Scientist: The target is a DUF7344 domain-containing protein from Halobacteria: MANEYRRAILDALDNAPEKTLGYDVLVERVADRVRNEDANRESAEHRQRVRVALHHTHLPKLDEARILEYEAETGHVQFVGGELEQKILTLVEPYDVDE

The starting antibody Fv, numbered sequentially along each chain, is: VH: QVQLQQSGPRLVRPSQTLSLTCAISGDSVNKEFADWSWIRQSPSRGLEWLGRTLYFPPWFNEYAVSVKSRITVNPDTSRNQFTLQLNSVTPEDTALYYCARMDVSRSSYGLAYWGQGTLVTVSS VL: QSALTQPASVSGSPGQSITISCTGTSSDVDELDLLTWYQQHPDKAPKVLLYYASRLASGVSSRFSGSKSGNTASLTISGLQAEDQADYHCSSIIDDGHYVFGGGTKLTVL

Predicted starting complex, target first:
């Protein structure tokens, strides 16, 4: 769900050199972590759904919150949050609900 | 600056295919992450997003549930344009149709560039 | 049924402030962080006024402002002027990047 996506993004960046990844690499890592909710959906289709969700929703939300920088034109994603934001987001999201 | 110029017929008969073209200047239809949409507007439904073609690469198409069975949006890199085809139209498809480009960035988010609009009437 | 609900019309006099609401009606639109406001004058395409619920688009007057609380976003126009008479639309991204619009609000400047 929304929390699952954002957690997967932040985990991928935390493990990346200089906390920076290219968009295509990020998509692959998030697709591996986020469960395919449609049992009939092919792996390639799941990856494309993740790509859309990151581009239109999750990366913009995290950029707006100043947790990361998303350069859509170059596909660069860099964590820019502080140590506290990283710890809070990787432990529990206080207002996220299971959907 | 990106500019969008629409063309296509203004009258379509029921059961036929509505076809519109959006010509792009000031940018390429296949610019990486380019996001090209069709929207329509009617008094009864207001603004209604119909679908998009998006170039990551590869090309990815996405359509609103309400029209998914009848719609196709295609890029045309040789002419630097993208098209809308809406099959099996009824009078309920009468609307002002727009093409638009979506921006996704820190300084802009949303349908930032719009064509001039094409009023399409579906009637016998 | 629209996933985003707006009042059909709002009116105000020059110099006043007015507010237009946009309310999410389902779980798909109860987070309005990516909400966009559009202004549309007669016979013209919409243009972006605000994005990310509260950020001014380039070249837009600071008389326009946005906020959100819970599942409701608000567009406020202060110092109302005759040229503000237009239709106003909100929009948001929902499931898998699909785009939805509110029903639109006609602002009349009295």
């Amino acid at each position: 769900m929304a929390n699952e996506y954002r957690r997967a993004i932040l985990d991928a960046l935390d493990n990346a050199p200089e906390k920076t990844l290219g968009y295509d690499v990020l998509v692959e890592r998030v697709a591996d972590r986020v469960r395919n909710e449609d049992a009939n959906r092919e792996s390639a289709e799941h990856r494309q759904r993740v790509r859309v969700a990151l581009h239109h929703t999750h990366l913009p939300k995290l950029d707006e919150a100043r947790i990361l920088e998303y350069e859509a034109e170059t596909g660069h994603v860099q964590f820019v949050g502080g140590e506290l934001e990283q710890k809070i987001l990787t432990l529990v999201e206080p207002y996220d609900v299971d959907e | 600056q990106v500019q969008l110029q629409q063309s296509g017929p203004r009258l379509v008969r029921p059961s036929q295919t509505l076809s519109l073209t959006c010509a792009i200047s000031g940018d390429s239809v296949n610019k990486e992450f380019a996001d090209w949409s069709w929207i329509r507007q009617s008094p009864s439904r207001g603004l209604e997003w119909l679908g998009r073609t998006l170039y990551f690469p590869p090309w990815f198409n996405e359509y609103a549930v309400s029209v998914k069975s009848r719609i196709t949006v295609n890029p045309d890199t040789s002419r630097n344009q993208f098209t809308l085809q809406l099959n099996s139209v009824t009078p309920e498809d009468t609307a002002l149709y727009y093409c638009a480009r979506m921006d996704v960035s820190r300084s802009s988010y949303g349908l930032a560039y719009w064509g001039q609009g094409t009023l399409v009437t579906v009637s016998s | 049924q629209s996933a985003l609900t707006q009042p059909a019309s709002v009116s105000g006099s020059p110099g006043q402030s007015i507010t237009i609401s946009c309310t999410g009606t389902s779980s798909d639109v109860d987070e309005l962080d990516l909400l966009t406001w559009y202004q549309q004058h007669p016979d013209k395409a919409p243009k972006v006024l605000l994005y990310y619920a509260s950020r001014l688009a380039s070249g837009v007057s600071s008389r326009f402002s946005g906020s959100k609380s819970g599942n409701t976003a608000s567009l406020t126009i202060s110092g109302l002027q005759a040229e503000d008479q237009a239709d106003y639309h909100c929009s948001s991204i929902i499931d898998d990047g699909h785009y939805v619009f509110g029903g639109g609000t006609k602002l009349t400047v009295l």

All structures and outcomes here are computed predictions rather than measurements.

Take V to T at position 104 and G to A at position 110, in VH CDR3. V104 rests against target H55, while G110 has no steady contact. Good idea or bad idea for binding?

Colleague: Bad idea; predicted binding drops sharply. The variant cannot be placed reliably on the target, so its contacts offer no explanation, and neither mutation can be blamed alone.

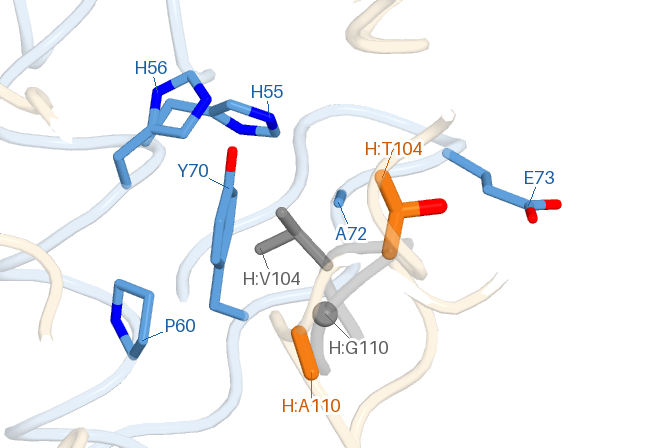
VH V to T at position 104 and G to A at position 110 near target H55 and H56, with old side chains gray, new ones orange and target residues blue. These views use one predicted model apiece and draw its polar contacts as dashes; the text goes by what most predictions agree on, which may be fewer bonds.

Scientist: VH F56 in CDR2 packs against target Y23, R51, V52 and H55. VH Y109 in CDR3 touches target P60 and hydrogen-bonds to the H56 backbone. What is expected from F to Y at position 56 with Y to W at position 109?

Colleague: Likely impaired binding relative to the start, which remains the working design. Again the bound arrangement is uncertain. Both side chains grow, so crowding is possible, but that is a guess.

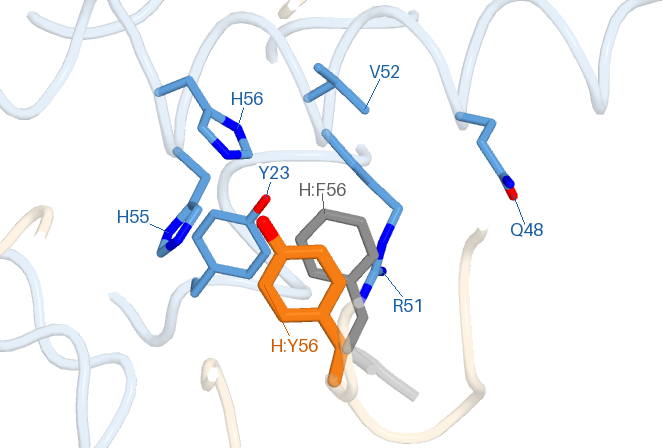
VH F to Y at position 56, with target Y23, R51, V52 and H55.

Scientist: VL Y52 in CDR2 lies against target P60 and E64, and VL D96 in CDR3 forms a salt bridge with target R49. Do Y to W at position 52 and D to W at position 96 reduce affinity?

Colleague: No, predicted affinity stays about the same, and neither is kept. VL W52 adds target D63 to its contacts, and VL W96 lies against target R49 and A53. The added packing may offset the loss of R49's salt bridges to VL D96 and VH E62.

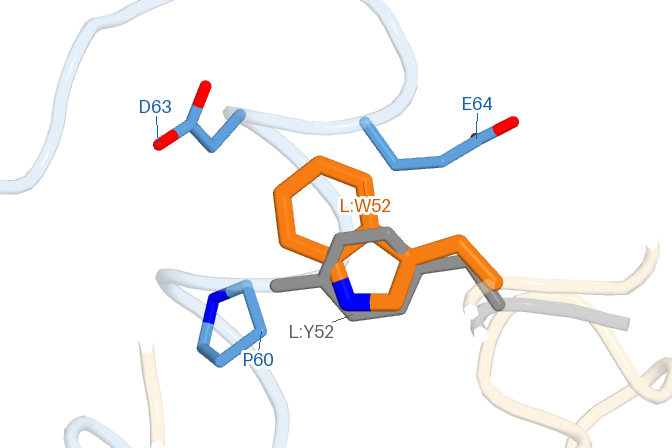
VL Y to W at position 52, with target P60, D63 and E64.

Scientist: Consider D to V at position 103 in VH CDR3, where the aspartate has no stable target contact. Worth it?

Colleague: Probably, yes. A gain in binding is predicted, and this becomes the working design. Valine makes no stable contact either, but VL Y52 gains a hydrogen bond to target D63, and VL D96 gains one to target H58, while some packing shifts. The benefit looks indirect, perhaps through the shape of the loop or the removal of a negative charge.

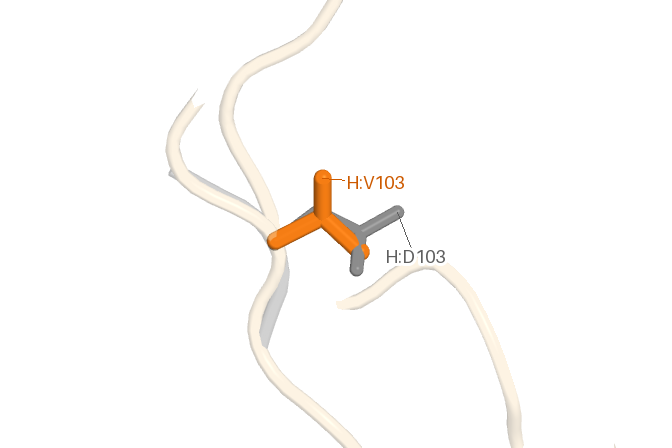
VH D to V at position 103, with no target residue close enough to draw.

Scientist: VL G97 in CDR3 only grazes target V52, H56 and T57. Which way does affinity move with G to S at position 97?

Colleague: Upward, in the prediction, so the serine is carried forward. It packs against target H56, and neighboring VL D96 gains a backbone hydrogen bond to target T57. Serine is less flexible than glycine and may steady the loop while filling a small gap.

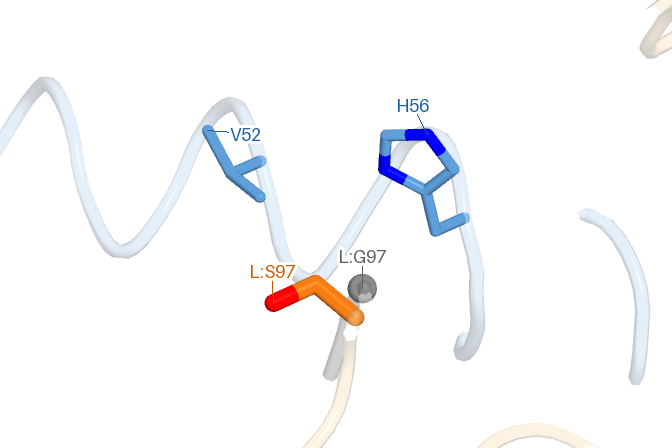
VL G to S at position 97, with target V52 and H56.

Scientist: In VH, W59 in CDR2 brushes target Q48, and R106 in CDR3 packs and forms a salt bridge with target E69. W to S at position 59 plus R to Y at position 106: good idea or bad?

Colleague: Neither, really. Predicted binding holds steady, and the working design is unchanged. VH S59 has no lasting contact, while VH Y106 lies against target E69 and E71 and makes a backbone-to-backbone hydrogen bond with Y70. Those contacts may substitute for the salt bridge.

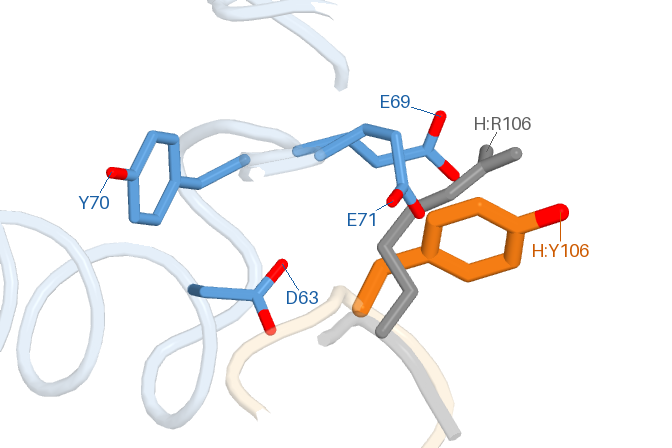
VH R to Y at position 106, with target E69, Y70 and E71.

Scientist: Neither VH E32 nor VL E31, each in its chain's CDR1, holds a steady contact in the working design. Give the expected outcome of E to R at VH position 32 with E to A at VL position 31.

Colleague: Likely improved binding, and both join the working design. VH R32 forms a salt bridge with target D24, while VL A31 has no steady partner. VL I93 also regains its packing against target H56. The new charge pair is a plausible cause, though the two mutations are not separated here.

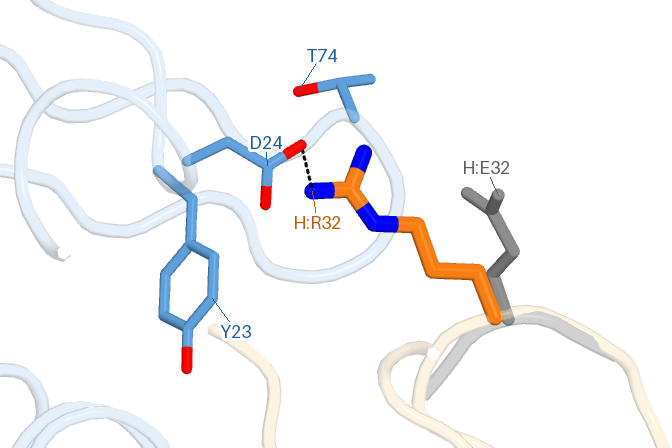
VH E to R at position 32, with target Y23, D24 and T74.

Scientist: VH V104 still rests against target H55. Does V to S at position 104 reduce affinity?

Colleague: Yes, it greatly reduces predicted affinity. Serine loses the H55 contact and only skims target P60, Y70 and A72. This spot probably needs valine's nonpolar surface against the histidine ring, which a small polar side chain cannot supply.

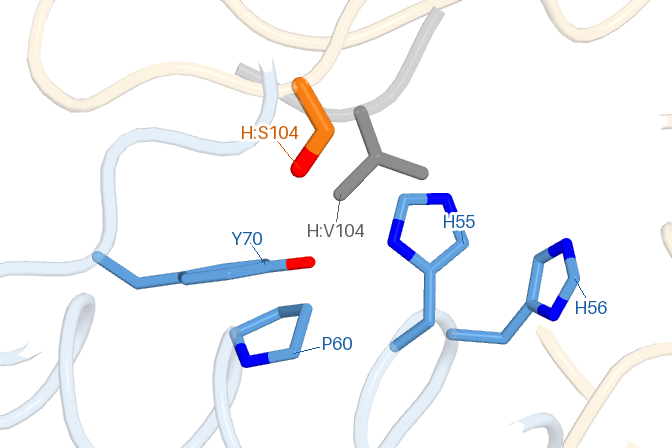
VH V to S at position 104, with target H55, P60 and Y70.

Scientist: VH P57 in CDR2 makes only glancing contact with target R51. Is P to Y at position 57 worth it?

Colleague: Probably not; binding is predicted to fall. Tyrosine finds no steady partner, and adjacent VH F56 loses its packing against target Y23 and Q48. Proline restricts the backbone, so it may serve to position that phenylalanine.

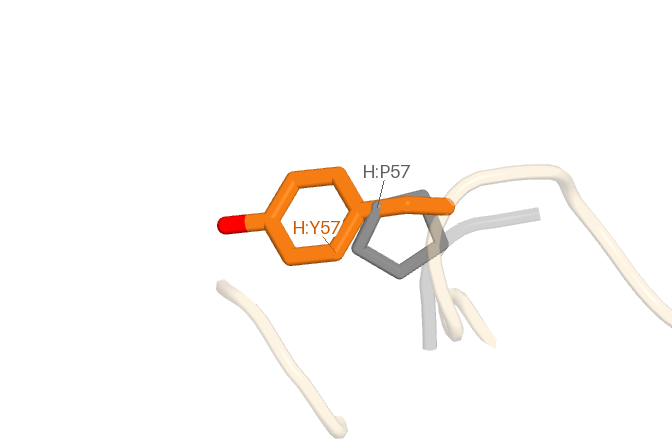
VH P to Y at position 57, with no target residue near enough to show.

Scientist: VH D35 in CDR1 hydrogen-bonds to target H56. VL D96 touches target A53 and hydrogen-bonds to T57 and, through its backbone, to H56. Where does affinity go with D to S at VH position 35 and D to P at VL position 96?

Colleague: Steeply downward, by prediction. VH S35 scarcely reaches target H56, and VL P96 merely brushes target V52, A53 and T57. Serine is shorter and uncharged, and proline lacks a backbone NH. The lost hydrogen bonds probably matter, though each mutation's share is unknown.

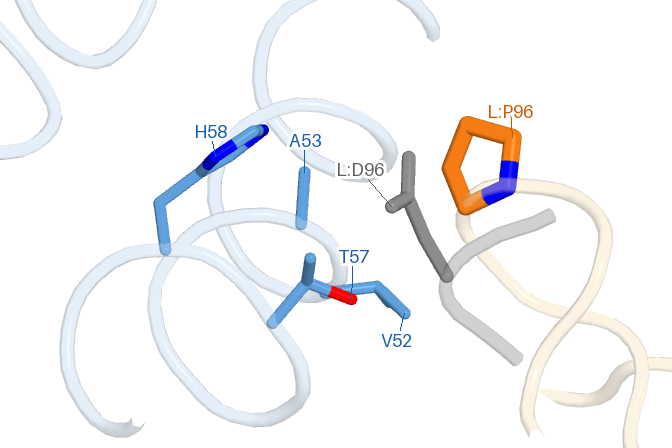
VL D to P at position 96, with target V52, A53, T57 and H58.

Scientist: VH R32 pairs with target D24, and VH P57 grazes target R51. R to H at position 32 with P to D at position 57: good idea or bad?

Colleague: Bad idea; modelled binding drops. The shorter, mostly neutral histidine loses the salt bridge. The aspartate still grazes R51, but VH F56 again lets go of target Y23 and Q48. Either loss could contribute.

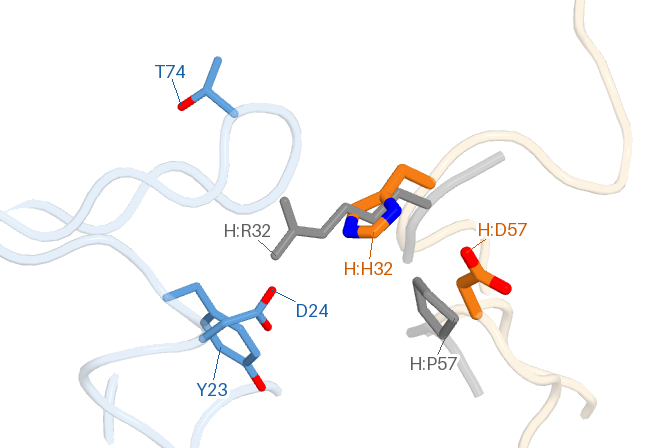
VH R to H at position 32 and P to D at position 57, with target Y23, D24 and T74.

Scientist: What is expected from R to E at position 32 with V to T at position 104, replacing the VH residues that meet target D24 and H55?

Colleague: Likely much weaker binding than the working design. The salt bridge disappears, and VH T104 leaves target H55 for Y70 and A72, making a backbone hydrogen bond with A72. Threonine is about valine's size, so its polarity may be a problem, but so may an acid placed near target D24.

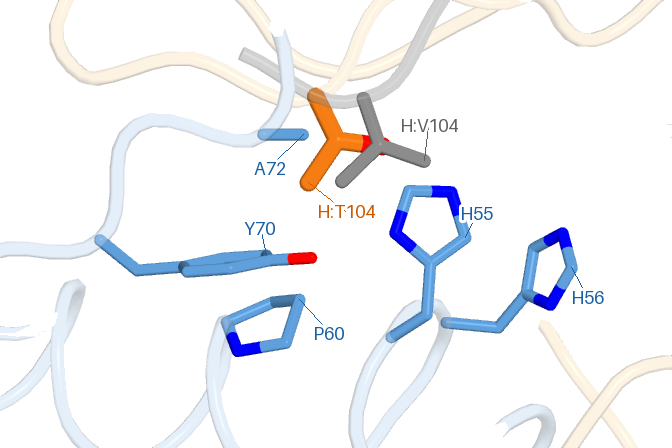
VH V to T at position 104, with target H55, Y70 and A72.

Scientist: VH P58 in CDR2 sits against target Q48. Does P to R at position 58 reduce affinity?

Colleague: Yes, computed affinity falls. Arginine makes no lasting contact, and VH F56 also loses target Q48. Like its neighbor, this proline may hold the loop in a shape that fits the target helix.

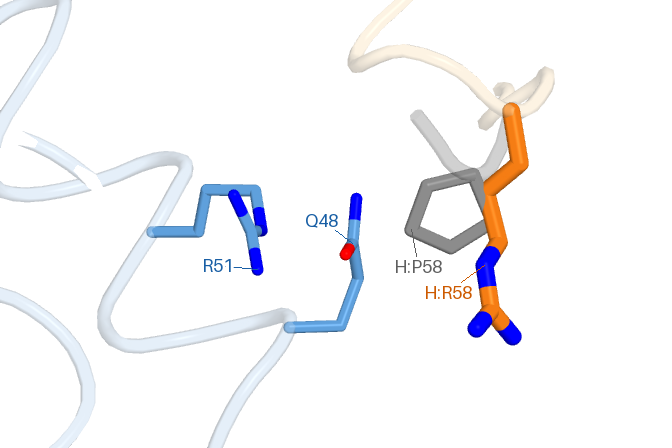
VH P to R at position 58, with target Q48 and R51.

Scientist: VH R106 now packs against target E69 and Y70, keeping its salt bridge to E69. Is R to K at position 106 worth it?

Colleague: Not for binding; little change is expected, so arginine stays. Lysine loses the bridge and only skims target D63, Y70 and E71, while VL Y52 regains contact with target D63. This salt bridge seems dispensable.

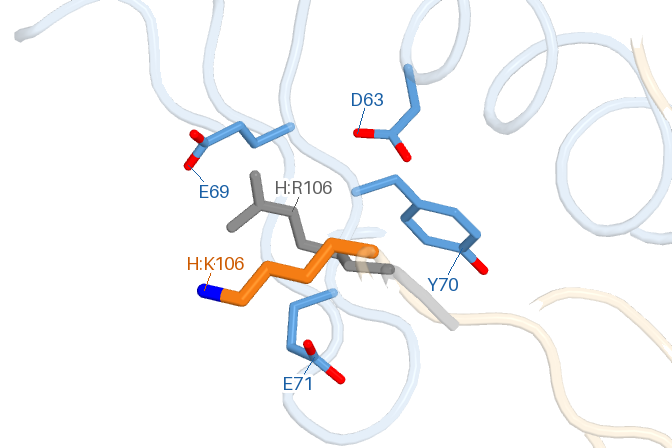
VH R to K at position 106, with target D63, E69, Y70 and E71.

Scientist: VH F56 nestles among target Y23, Q48, R51, V52 and H55, and VL D96 engages target A53, H56 and T57. Which way does affinity move with F to Y at VH position 56 and D to G at VL position 96?

Colleague: Far downward, in the prediction. The tyrosine loses Y23 and H55, and the glycine keeps only faint contacts, without the hydrogen bonds. The added hydroxyl may fit poorly and glycine may loosen its loop, but the effects cannot be separated.

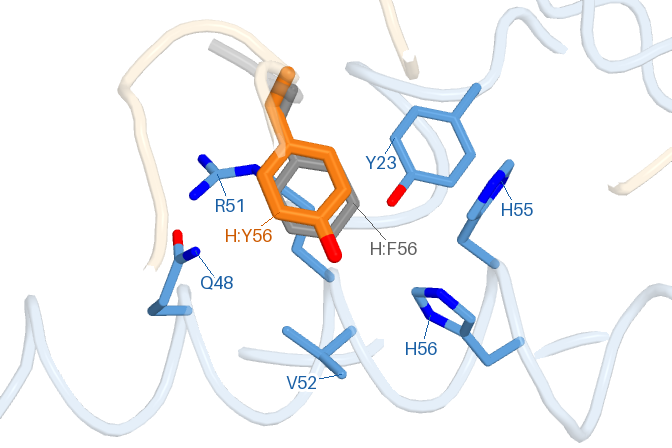
VH F to Y at position 56, with target Y23, Q48, R51, V52 and H55.

Scientist: VL L34 in CDR1 lies against target T57, P60 and K61. L to Q at position 34: good idea or bad?

Colleague: Bad idea; predicted binding drops greatly. Glutamine keeps T57 and K61 and adds a hydrogen bond to the target's H56 backbone, but loses P60. That bond probably cannot repay the cost of burying a polar amide in place of leucine.

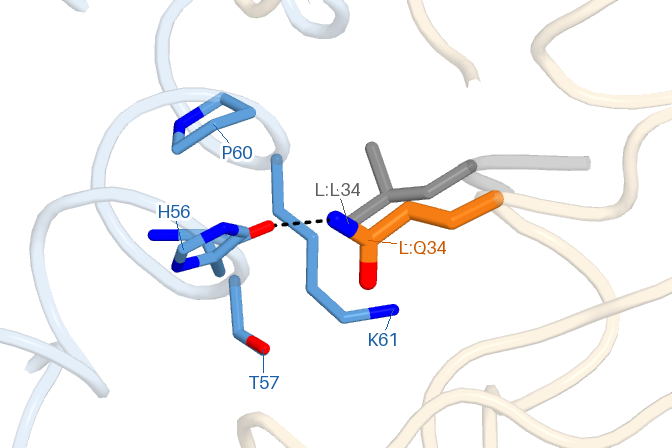
VL L to Q at position 34, with target H56, T57, P60 and K61.

Scientist: Take that same leucine and VL D96, which hydrogen-bonds to target H56 and T57. What is expected from L to Y at position 34 with D to H at position 96?

Colleague: Likely comparable binding, so neither is adopted. VL Y34 packs against target T57 and K61 and hydrogen-bonds to the T57 backbone. VL H96 preserves aspartate's hydrogen bonds and packs against target V52, A53, T57 and H58. Tyrosine loses target P60 just as glutamine does, so its ring may supply enough nonpolar surface, or the histidine may compensate.

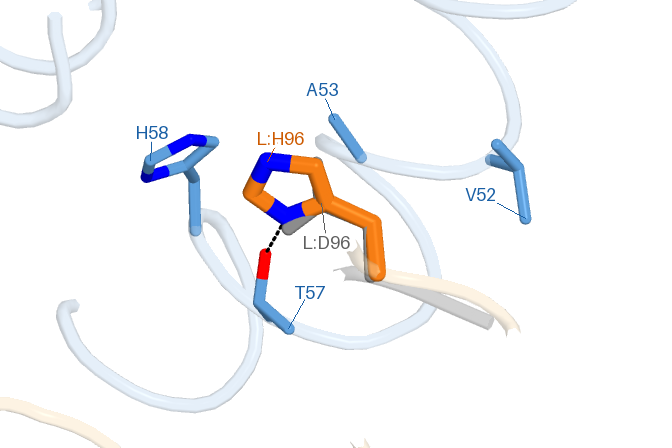
VL D to H at position 96, with target V52, A53, T57 and H58.

Scientist: VL R55 in CDR2 hydrogen-bonds to the backbone of target E64 but sits near the like charge of target R66. Does R to N at position 55 reduce affinity?

Colleague: No, it leaves predicted affinity about as it is, and arginine stays. Asparagine has no steady contact, so losing the bond and relieving the repulsion may roughly cancel.

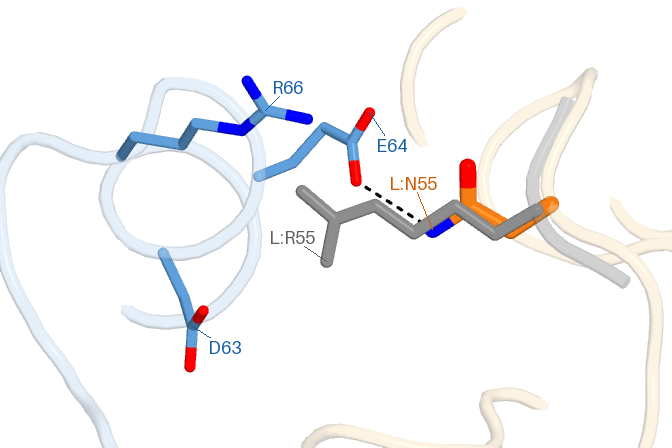
VL R to N at position 55, with target D63, E64 and R66.

Scientist: Which design comes out best overall?

Colleague: The one with E to R at position 32 and D to V at position 103 in VH, plus E to A at position 31 and G to S at position 97 in VL. It is predicted to bind far better than the start, with a confidently modelled interface: VH: QVQLQQSGPRLVRPSQTLSLTCAISGDSVNKRFADWSWIRQSPSRGLEWLGRTLYFPPWFNEYAVSVKSRITVNPDTSRNQFTLQLNSVTPEDTALYYCARMVVSRSSYGLAYWGQGTLVTVSS VL: QSALTQPASVSGSPGQSITISCTGTSSDVDALDLLTWYQQHPDKAPKVLLYYASRLASGVSSRFSGSKSGNTASLTISGLQAEDQADYHCSSIIDDSHYVFGGGTKLTVL

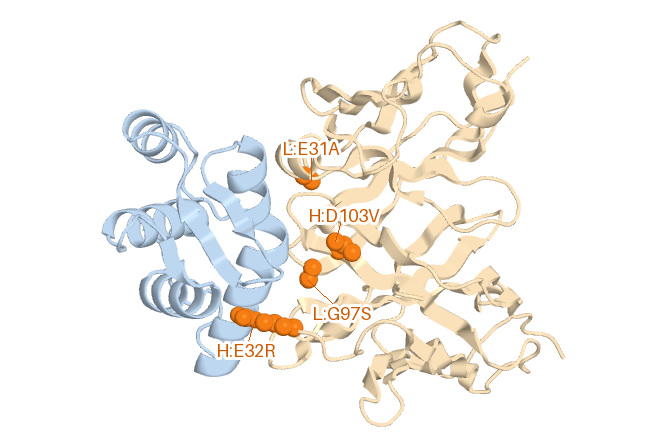
The whole final complex, with the target pale blue, the binder pale orange and side chains that differ from the start as orange spheres.

Scientist: What does this target want from a binder?

Colleague: The predictions favor nonpolar packing along the target's helical stretch from Q48 to K61. That means phenylalanine at VH 56 and valine at VH 104 against target H55, and leucine, or possibly an aromatic ring, at VL 34. They also favor surrounding target H56 with hydrogen bonds from VH D35, VH Y109 and the VL D96 backbone, with VL S97 packed alongside. Arginine at VH 32 appears to suit target D24, and valine is preferred to aspartate at VH 103 even without a direct contact.

VH 106 and VL 55 tolerate the substitutions tried, and VL 96 appears to accept large rings. The predictions argue against polar replacements at VH 104, glutamine at VL 34, and giving up the prolines at VH 57 and 58. Tyrosine at VH 56, serine at VH 35, tryptophan at VH 109 and glycine or proline at VL 96 also look unfavorable, though that evidence comes only from paired mutations.